# Shaping a nanobody against an ASCH domain-containing protein

A tyrosine on a strand of the target, an ASCH domain-containing protein, offers a binder both a ring to pack against and a hydroxyl for hydrogen bonding. Helices and loops complete the site.

Target sequence: MSRSEEQRALSIRQPWAYAILHLGKDVENRPWRTHYRGRILIQAALKIERKEAAKLKLDLDELPTGAIVGSVEIVDCVRNSKSKWAIRGQWHWKLENPRYLAKPIPFKGALGFIRVPPRLLNGKHFLASNKARI

Starting nanobody: QVQLQESGGGLVQAGGSLRLSCAASGNTSGIYYMGWYRQAPGKEREFVAGILGSNTNYADSVKGRFTISRDNAKNTVYLQMNSLKPEDTAVYYCAAFHWKTGTDYWGQGTQVTVSS

Computed backbone of the complex, before any changes:
Amino acid sequence: MSRSEEQRALSIRQPWAYAILHLGKDVENRPWRTHYRGRILIQAALKIERKEAAKLKLDLDELPTGAIVGSVEIVDCVRNSKSKWAIRGQWHWKLENPRYLAKPIPFKGALGFIRVPPRLLNGKHFLASNKARI
Amino acid sequence: QVQLQESGGGLVQAGGSLRLSCAASGNTSGIYYMGWYRQAPGKEREFVAGILGSNTNYADSVKGRFTISRDNAKNTVYLQMNSLKPEDTAVYYCAAFHWKTGTDYWGQGTQVTVSS
């Protein structure tokens, strides 16, 4: 929990935003390296990769777009992740500790890291994503 | 429009159990998250438990005692409340958040009273 985590976002297309927050996706694939380490907000982009959502058996009505949907920590950036989510030939931003918002916050996406006004996050509670509970 | 209908509240002795249900009806497409909140007299409404997909979350005060679940059709959520304490006495509200419209839906509330 830090102010820097609440101040920057990364735009990520669905279903990958959902996969990070709810399906254990531990890698974000990008053509560029990042030296940033820390928590970022996840802004779900307007465009949905519909074929990929179908492969994951996801209901499009449950995939928020155009909104901040959660946060995650960037803990490393490599090119050789063994994660099933890693795409060969890209930089693998390693992700940990996803948290999701019960109520997505409408927010426009952009390329790269996006500054988020801190007041937009006032009163918002990020919920830990868990996979260990049965 | 979405309507939420709670049921299962009542009076119970400390240490007892209750199961709350919340059925969603109407245009339920776009409901992303469902949860339970409670409000005791003179206090702010507070989060109790939430469910989104396979993720469940609990307030610290209820962890290990309360369990949220959802039916296969995803239109009904449940709150199993075990080991109830007098401080759990409150009106319990079901909530559903529709991400597309930004509309919050709330049930009418169901009273849970835990006697010592």

All structures and binding outcomes here are predictions, untested by experiment. Numbering runs sequentially along each chain rather than by an antibody scheme, and the tyrosine is target Y100. Each design is made from, and compared with, the parent sequence, meaning the best so far. Replacements are always in the binder.

## Design 1

Q: What does Y33->T + F97->L, in CDR1 and CDR3, do?

A: Predicted binding is greatly reduced. In the parent sequence, Y33 rests on target Y100, A102 and L127, and binder F97 on target A102 and K103. The variant has no reliable pose. Smaller side chains probably cover this surface poorly, though the two effects cannot be separated.

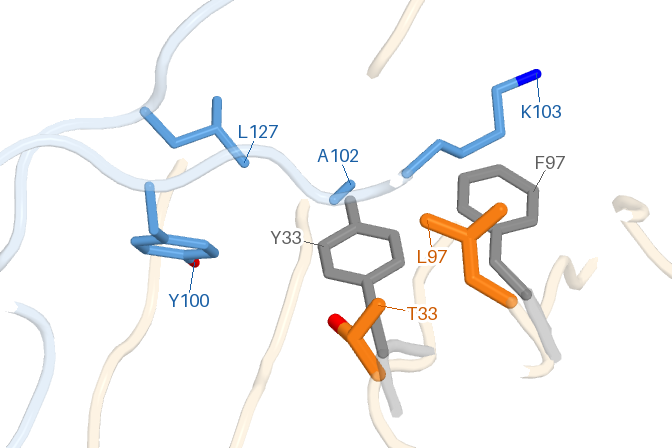
Y33->T + F97->L is overlaid on the parent pose, with old side chains gray, new ones orange, and target Y100, A102, K103 and L127 blue. Throughout, dashed lines are the polar contacts of just the one model drawn; some don't hold up in repeat predictions, and the text doesn't count them.

## Design 2

Q: How does T56->L + W99->E, in CDR2 and CDR3, fare?

A: Computed binding goes down sharply, and the binder's placement becomes uncertain. Binder T56 bonds to target N130 through its backbone, which leucine could also do. The likelier cause is losing W99, which lies against target L63, P64, T65 and P104 and hydrogen-bonds to the D61 backbone. Glutamate seems ill suited to this largely nonpolar patch.

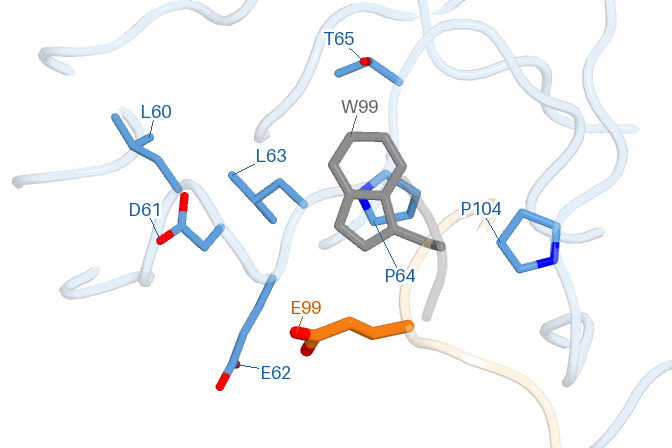
W99->E is shown with target L60 through T65 and P104.

## Design 3

Q: What follows from N55->H + N57->F in CDR2?

A: The design is less likely to bind, by the model. Binder H55 keeps a hydrogen bond to the target L21 backbone but loses the one to N130. Binder F57 touches target Y100 and L127 through S129, without asparagine's bonds to Y100 and the A128 backbone. Added packing apparently fails to repay the lost polar contacts.

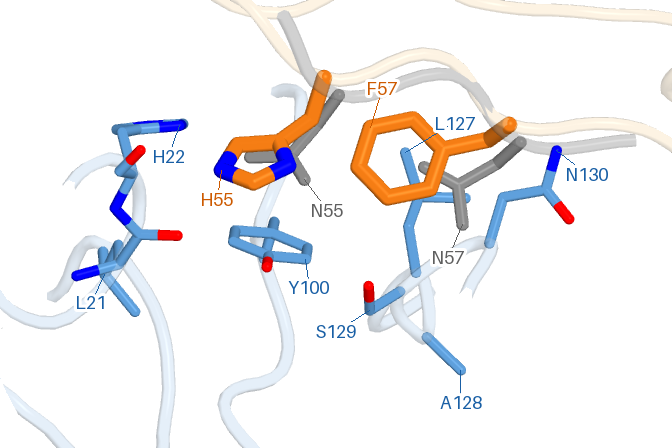
N55->H + N57->F appears with target L21, H22, Y100 and L127 through N130.

## Design 4

Q: What does K100->H in CDR3 do to the starting nanobody?

A: Predicted binding is reduced. Lysine and histidine both merely graze target D61, so the contacts do not explain the drop.

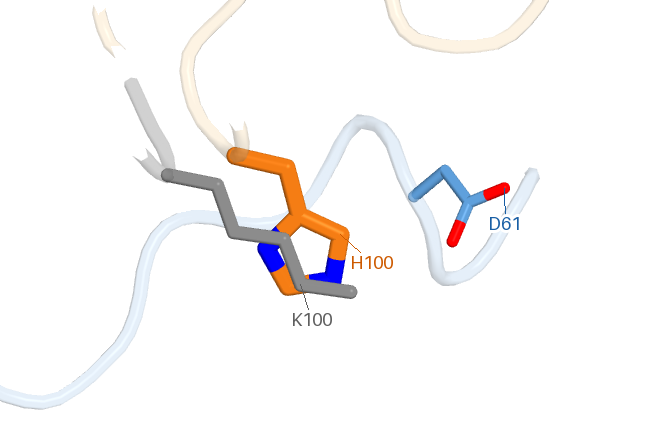
K100->H is shown beside target D61.

## Design 5

Q: How does Y33->D + F97->V compare with the parent sequence?

A: It is far less likely to bind, by the model, which finds no convincing pose. The rings that cover target Y100, A102, K103 and L127 give way to a short acid and a small branched side chain. Lost packing and the cost of burying a charge are both plausible causes.

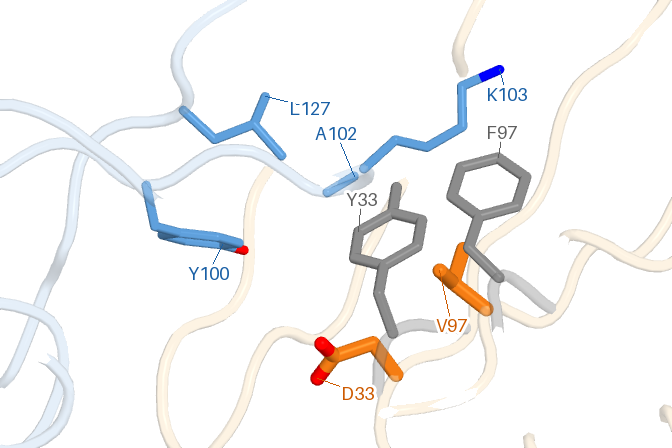
Y33->D + F97->V is overlaid on the parent pose near target Y100, A102, K103 and L127.

## Design 6

Q: What happens with Y33->D + S54->R, in CDR1 and CDR2?

A: Computed binding falls steeply, with no dependable pose. Binder S54 only brushes target H22 and N130, so losing the well-packed Y33 ring is the stronger suspect, although a bulky arginine may also interfere.

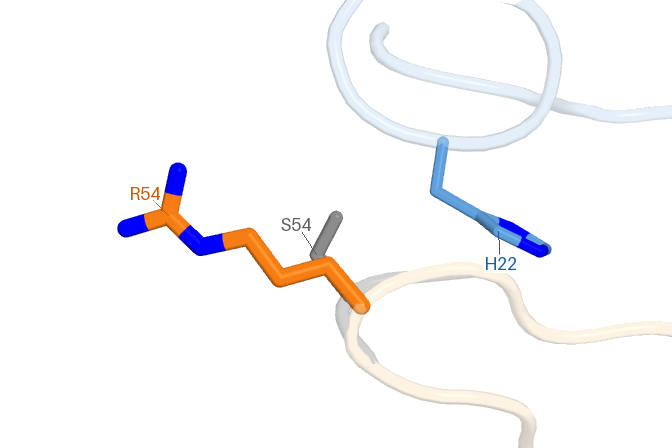
S54->R is overlaid on the parent pose beside target H22.

## Design 7

Q: What is the effect of Y32->Q in CDR1?

A: Predicted binding is improved, and Q32 enters the parent sequence. The tyrosine hydrogen-bonds to target H22 and lies against P64 and P104. Glutamine keeps the P64 contact and bonds instead to the backbone of target E62. A slimmer, flexible amide may fit better beside this helix.

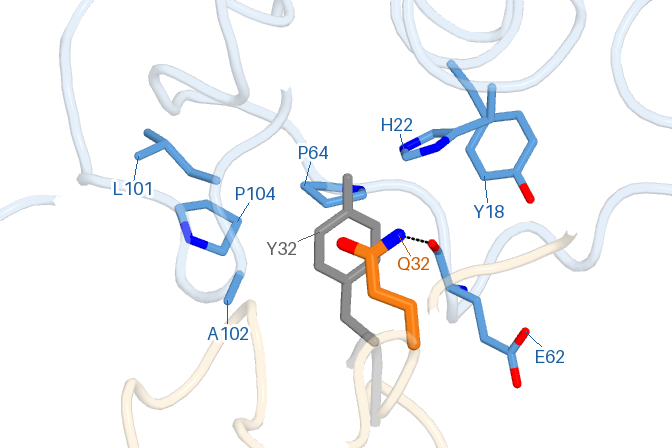
Y32->Q is shown among target Y18, H22, E62, P64 and P104.

## Design 8

Q: How does G102->K + D104->N in CDR3 turn out?

A: Predicted binding is much reduced, and no trustworthy pose emerges. The parent sequence holds target K103 with a backbone hydrogen bond from binder G102 and a salt bridge from D104. Removing the negative charge while adding a positive one could turn attraction into repulsion, but neither replacement is tested alone.

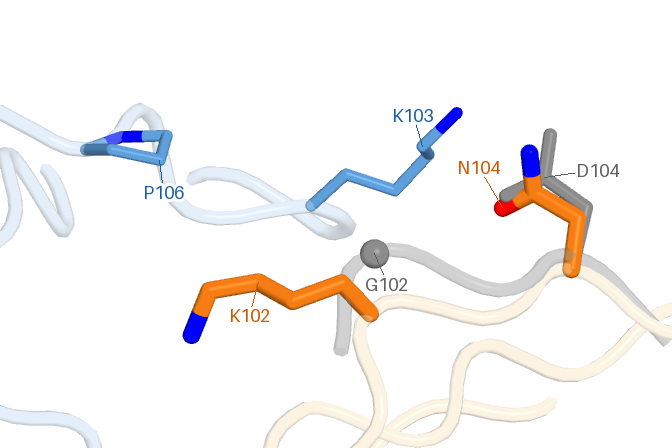
G102->K + D104->N appears with target K103 and P106.

## Design 9

Q: With Q32 in place, what does K100->H do?

A: Predicted binding is essentially unchanged, so the parent sequence keeps lysine, which has no lasting target contact. Histidine bonds to the backbones of target L60 and L63 and leans on D61, while binder W99 gains contact with target H22. These additions bring no clear benefit here.

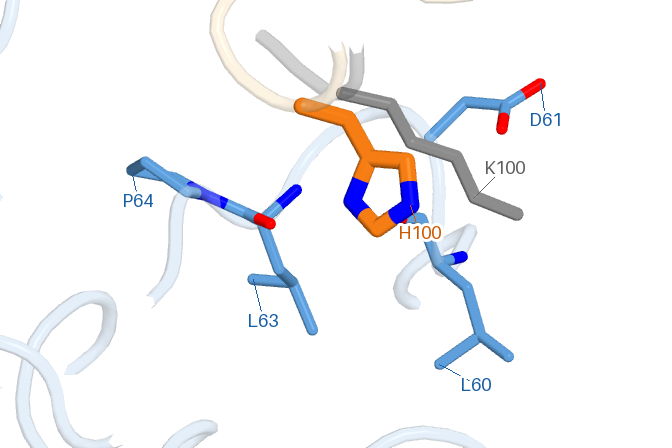
K100->H is shown with target L60, D61, L63 and P64, the old binder overlaid on the new pose.

## Design 10

Q: What comes of L52->V + G53->R in CDR2?

A: Computed binding goes up, and both replacements are carried forward. Valine preserves leucine's contacts with target H22 and Y100. Arginine lies along target Y18 and L23, where glycine hardly reaches Y18. Binder Q32 also gains packing against target Y18 and hydrogen bonds to Y18 and E62. Fuller coverage of these helical residues probably helps, though the credit belongs to the pair.

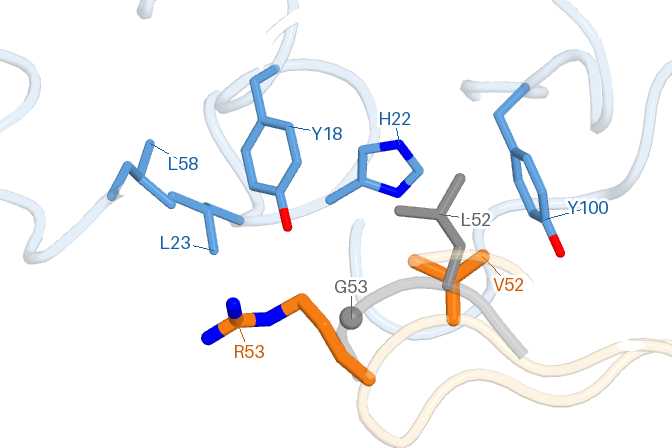
L52->V + G53->R is shown with target Y18, H22, L23, L58 and Y100.

## Design 11

Q: What does F97->K in CDR3 do by itself?

A: The model rates it far less likely to bind and cannot place it reliably. Phenylalanine sits against target A102 and K103. Lysine removes that flat nonpolar face and would put a positive charge beside target K103, either of which could explain the loss.

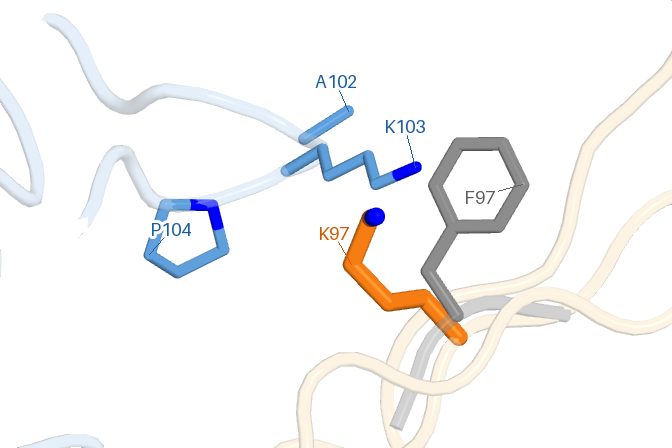
F97->K is overlaid on the parent pose near target A102, K103 and P104.

## Design 12

Q: How does G30->T in CDR1 fare?

A: Computed binding drops a long way. Glycine only skims target D61 and E62, and threonine skims D61. Elsewhere, binder Q32 loses its packing against target Y18 and its bonds to Y18 and E62, while binder R53 gains a salt bridge to E62. Glycine may permit a loop shape that positions Q32 and that a branched residue disturbs.

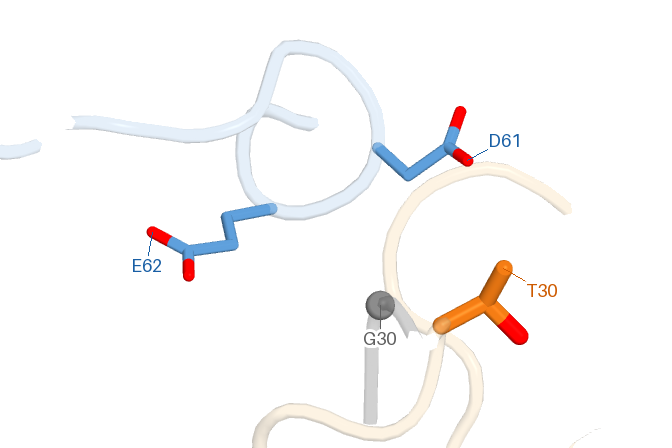
G30->T appears beside target D61 and E62.

## Design 13

Q: What is the result of Y33->K alone?

A: Predicted binding is severely reduced, leaving no credible pose. This replacement isolates the CDR1 ring that covers target Y100 and A102. Together with the threonine and aspartate variants, it suggests that polar or charged side chains cannot stand in for aromatic packing here.

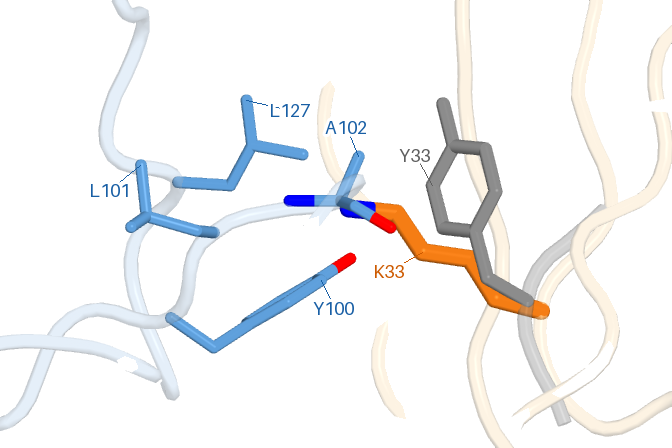
Y33->K is overlaid on the parent pose near target Y100, L101, A102 and L127.

## Design 14

Q: What does G30->E + N55->R, in CDR1 and CDR2, bring?

A: Binding is much less likely, by the model, and the pose is unresolved. Binder N55 bonds to the backbones of target A128 and N130 and touches S129, a close fit that arginine may be too long to copy. Glutamate replaces the flexible glycine near acidic target D61 and E62. Either replacement could be responsible.

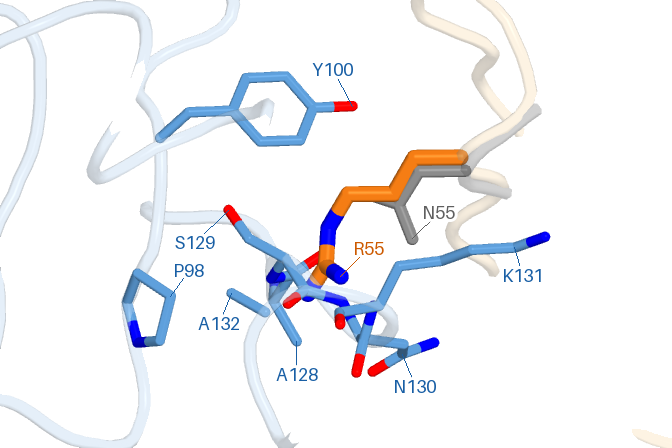
N55->R is overlaid on the parent pose near target Y100 and A128 through A132.

## Design 15

Q: With Q32, V52 and R53 present, what does K100->H do?

A: Predicted binding is improved, and H100 joins the parent sequence. Both side chains touch target D61, but histidine adds hydrogen bonds to the backbones of target L60 and L63. Binder H98 also settles against D61. The same H100 bonds form in design 9 without a gain, so the benefit seems to depend on the surrounding interface.

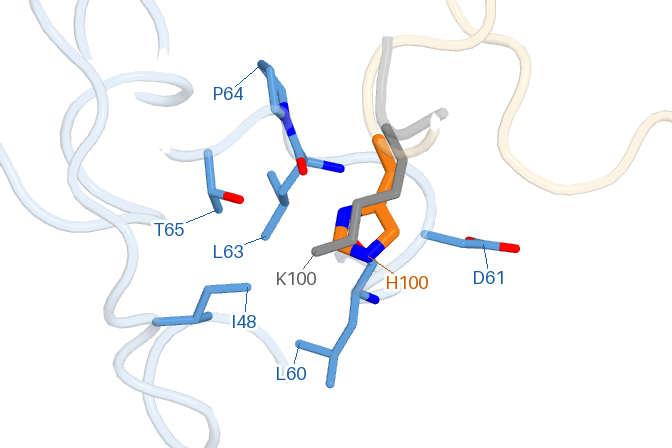
K100->H is shown among target L60, D61, L63, P64 and T65.

## Design 16

Q: How does H98->Y in CDR3 compare?

A: Computed binding goes down heavily. Tyrosine still contacts target D61, but binder S29 loses its hydrogen bond to that residue. The larger ring may disturb the arrangement around D61, although the contacts only partly explain so large a drop.

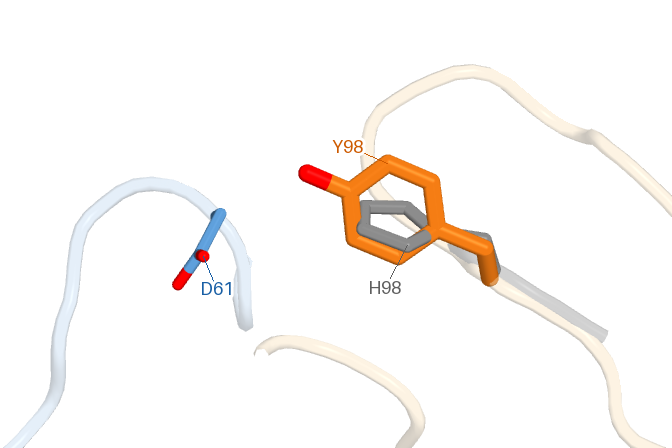
H98->Y appears beside target D61.

## Design 17

Q: What happens with G30->L + N57->L, in CDR1 and CDR2?

A: Predicted binding is greatly reduced, with no well-defined pose. Leucine cannot reproduce the hydrogen bonds from binder N57 to target Y100 and the A128 backbone. Design 12 shows that replacing G30 alone can be costly, so the loss cannot be assigned to position 57.

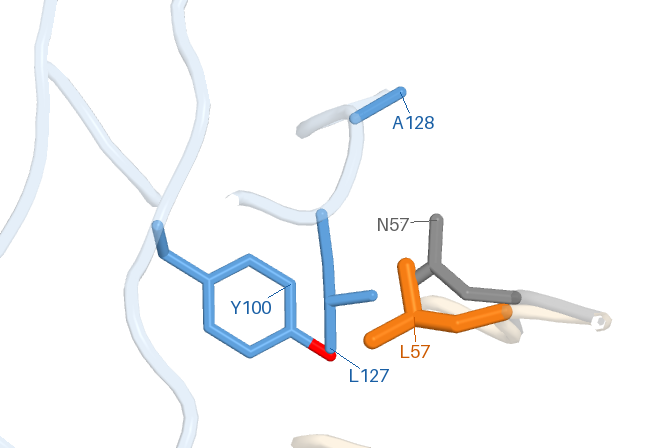
N57->L is overlaid on the parent pose near target Y100, L127 and A128.

## What the target wants

The best sequence is design 15, carrying Y32->Q + L52->V + G53->R + K100->H. By the model, it is far more likely to bind than the start, and its interface is confidently predicted.

Final nanobody: QVQLQESGGGLVQAGGSLRLSCAASGNTSGIQYMGWYRQAPGKEREFVAGIVRSNTNYADSVKGRFTISRDNAKNTVYLQMNSLKPEDTAVYYCAAFHWHTGTDYWGQGTQVTVSS

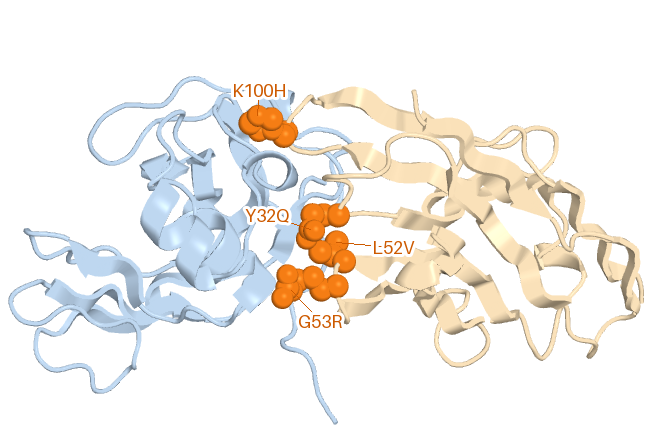
The whole final complex shows the target in pale blue, the binder in pale orange, and side chains that differ from the start as orange spheres.

The predictions favor an aromatic core, with binder Y33 on target Y100 and A102, binder F97 on A102 and K103, and binder W99 among Y18, H22, P64, Y100 and P104. Single replacements support the first two, while W99 is tested only in a pair.

Around that core, they favor well-placed polar groups. Binder Q32 and R53 hydrogen-bond to target Y18, and Q32 also to E62, while the small nonpolar V52 meets target H22 and Y100. Binder S29, H98 and H100 gather around target D61, with H100 helping only once V52 and R53 have joined Q32. Paired replacements also suggest keeping the compact amides N55 and N57 against the target backbone at A128 and N130, and acidic D104 opposite target K103.

The predictions argue against trading the core rings for small or charged side chains, adding positive charge near target K103, putting tyrosine at binder position 98, or replacing binder G30, which seems to matter despite scarcely touching the target.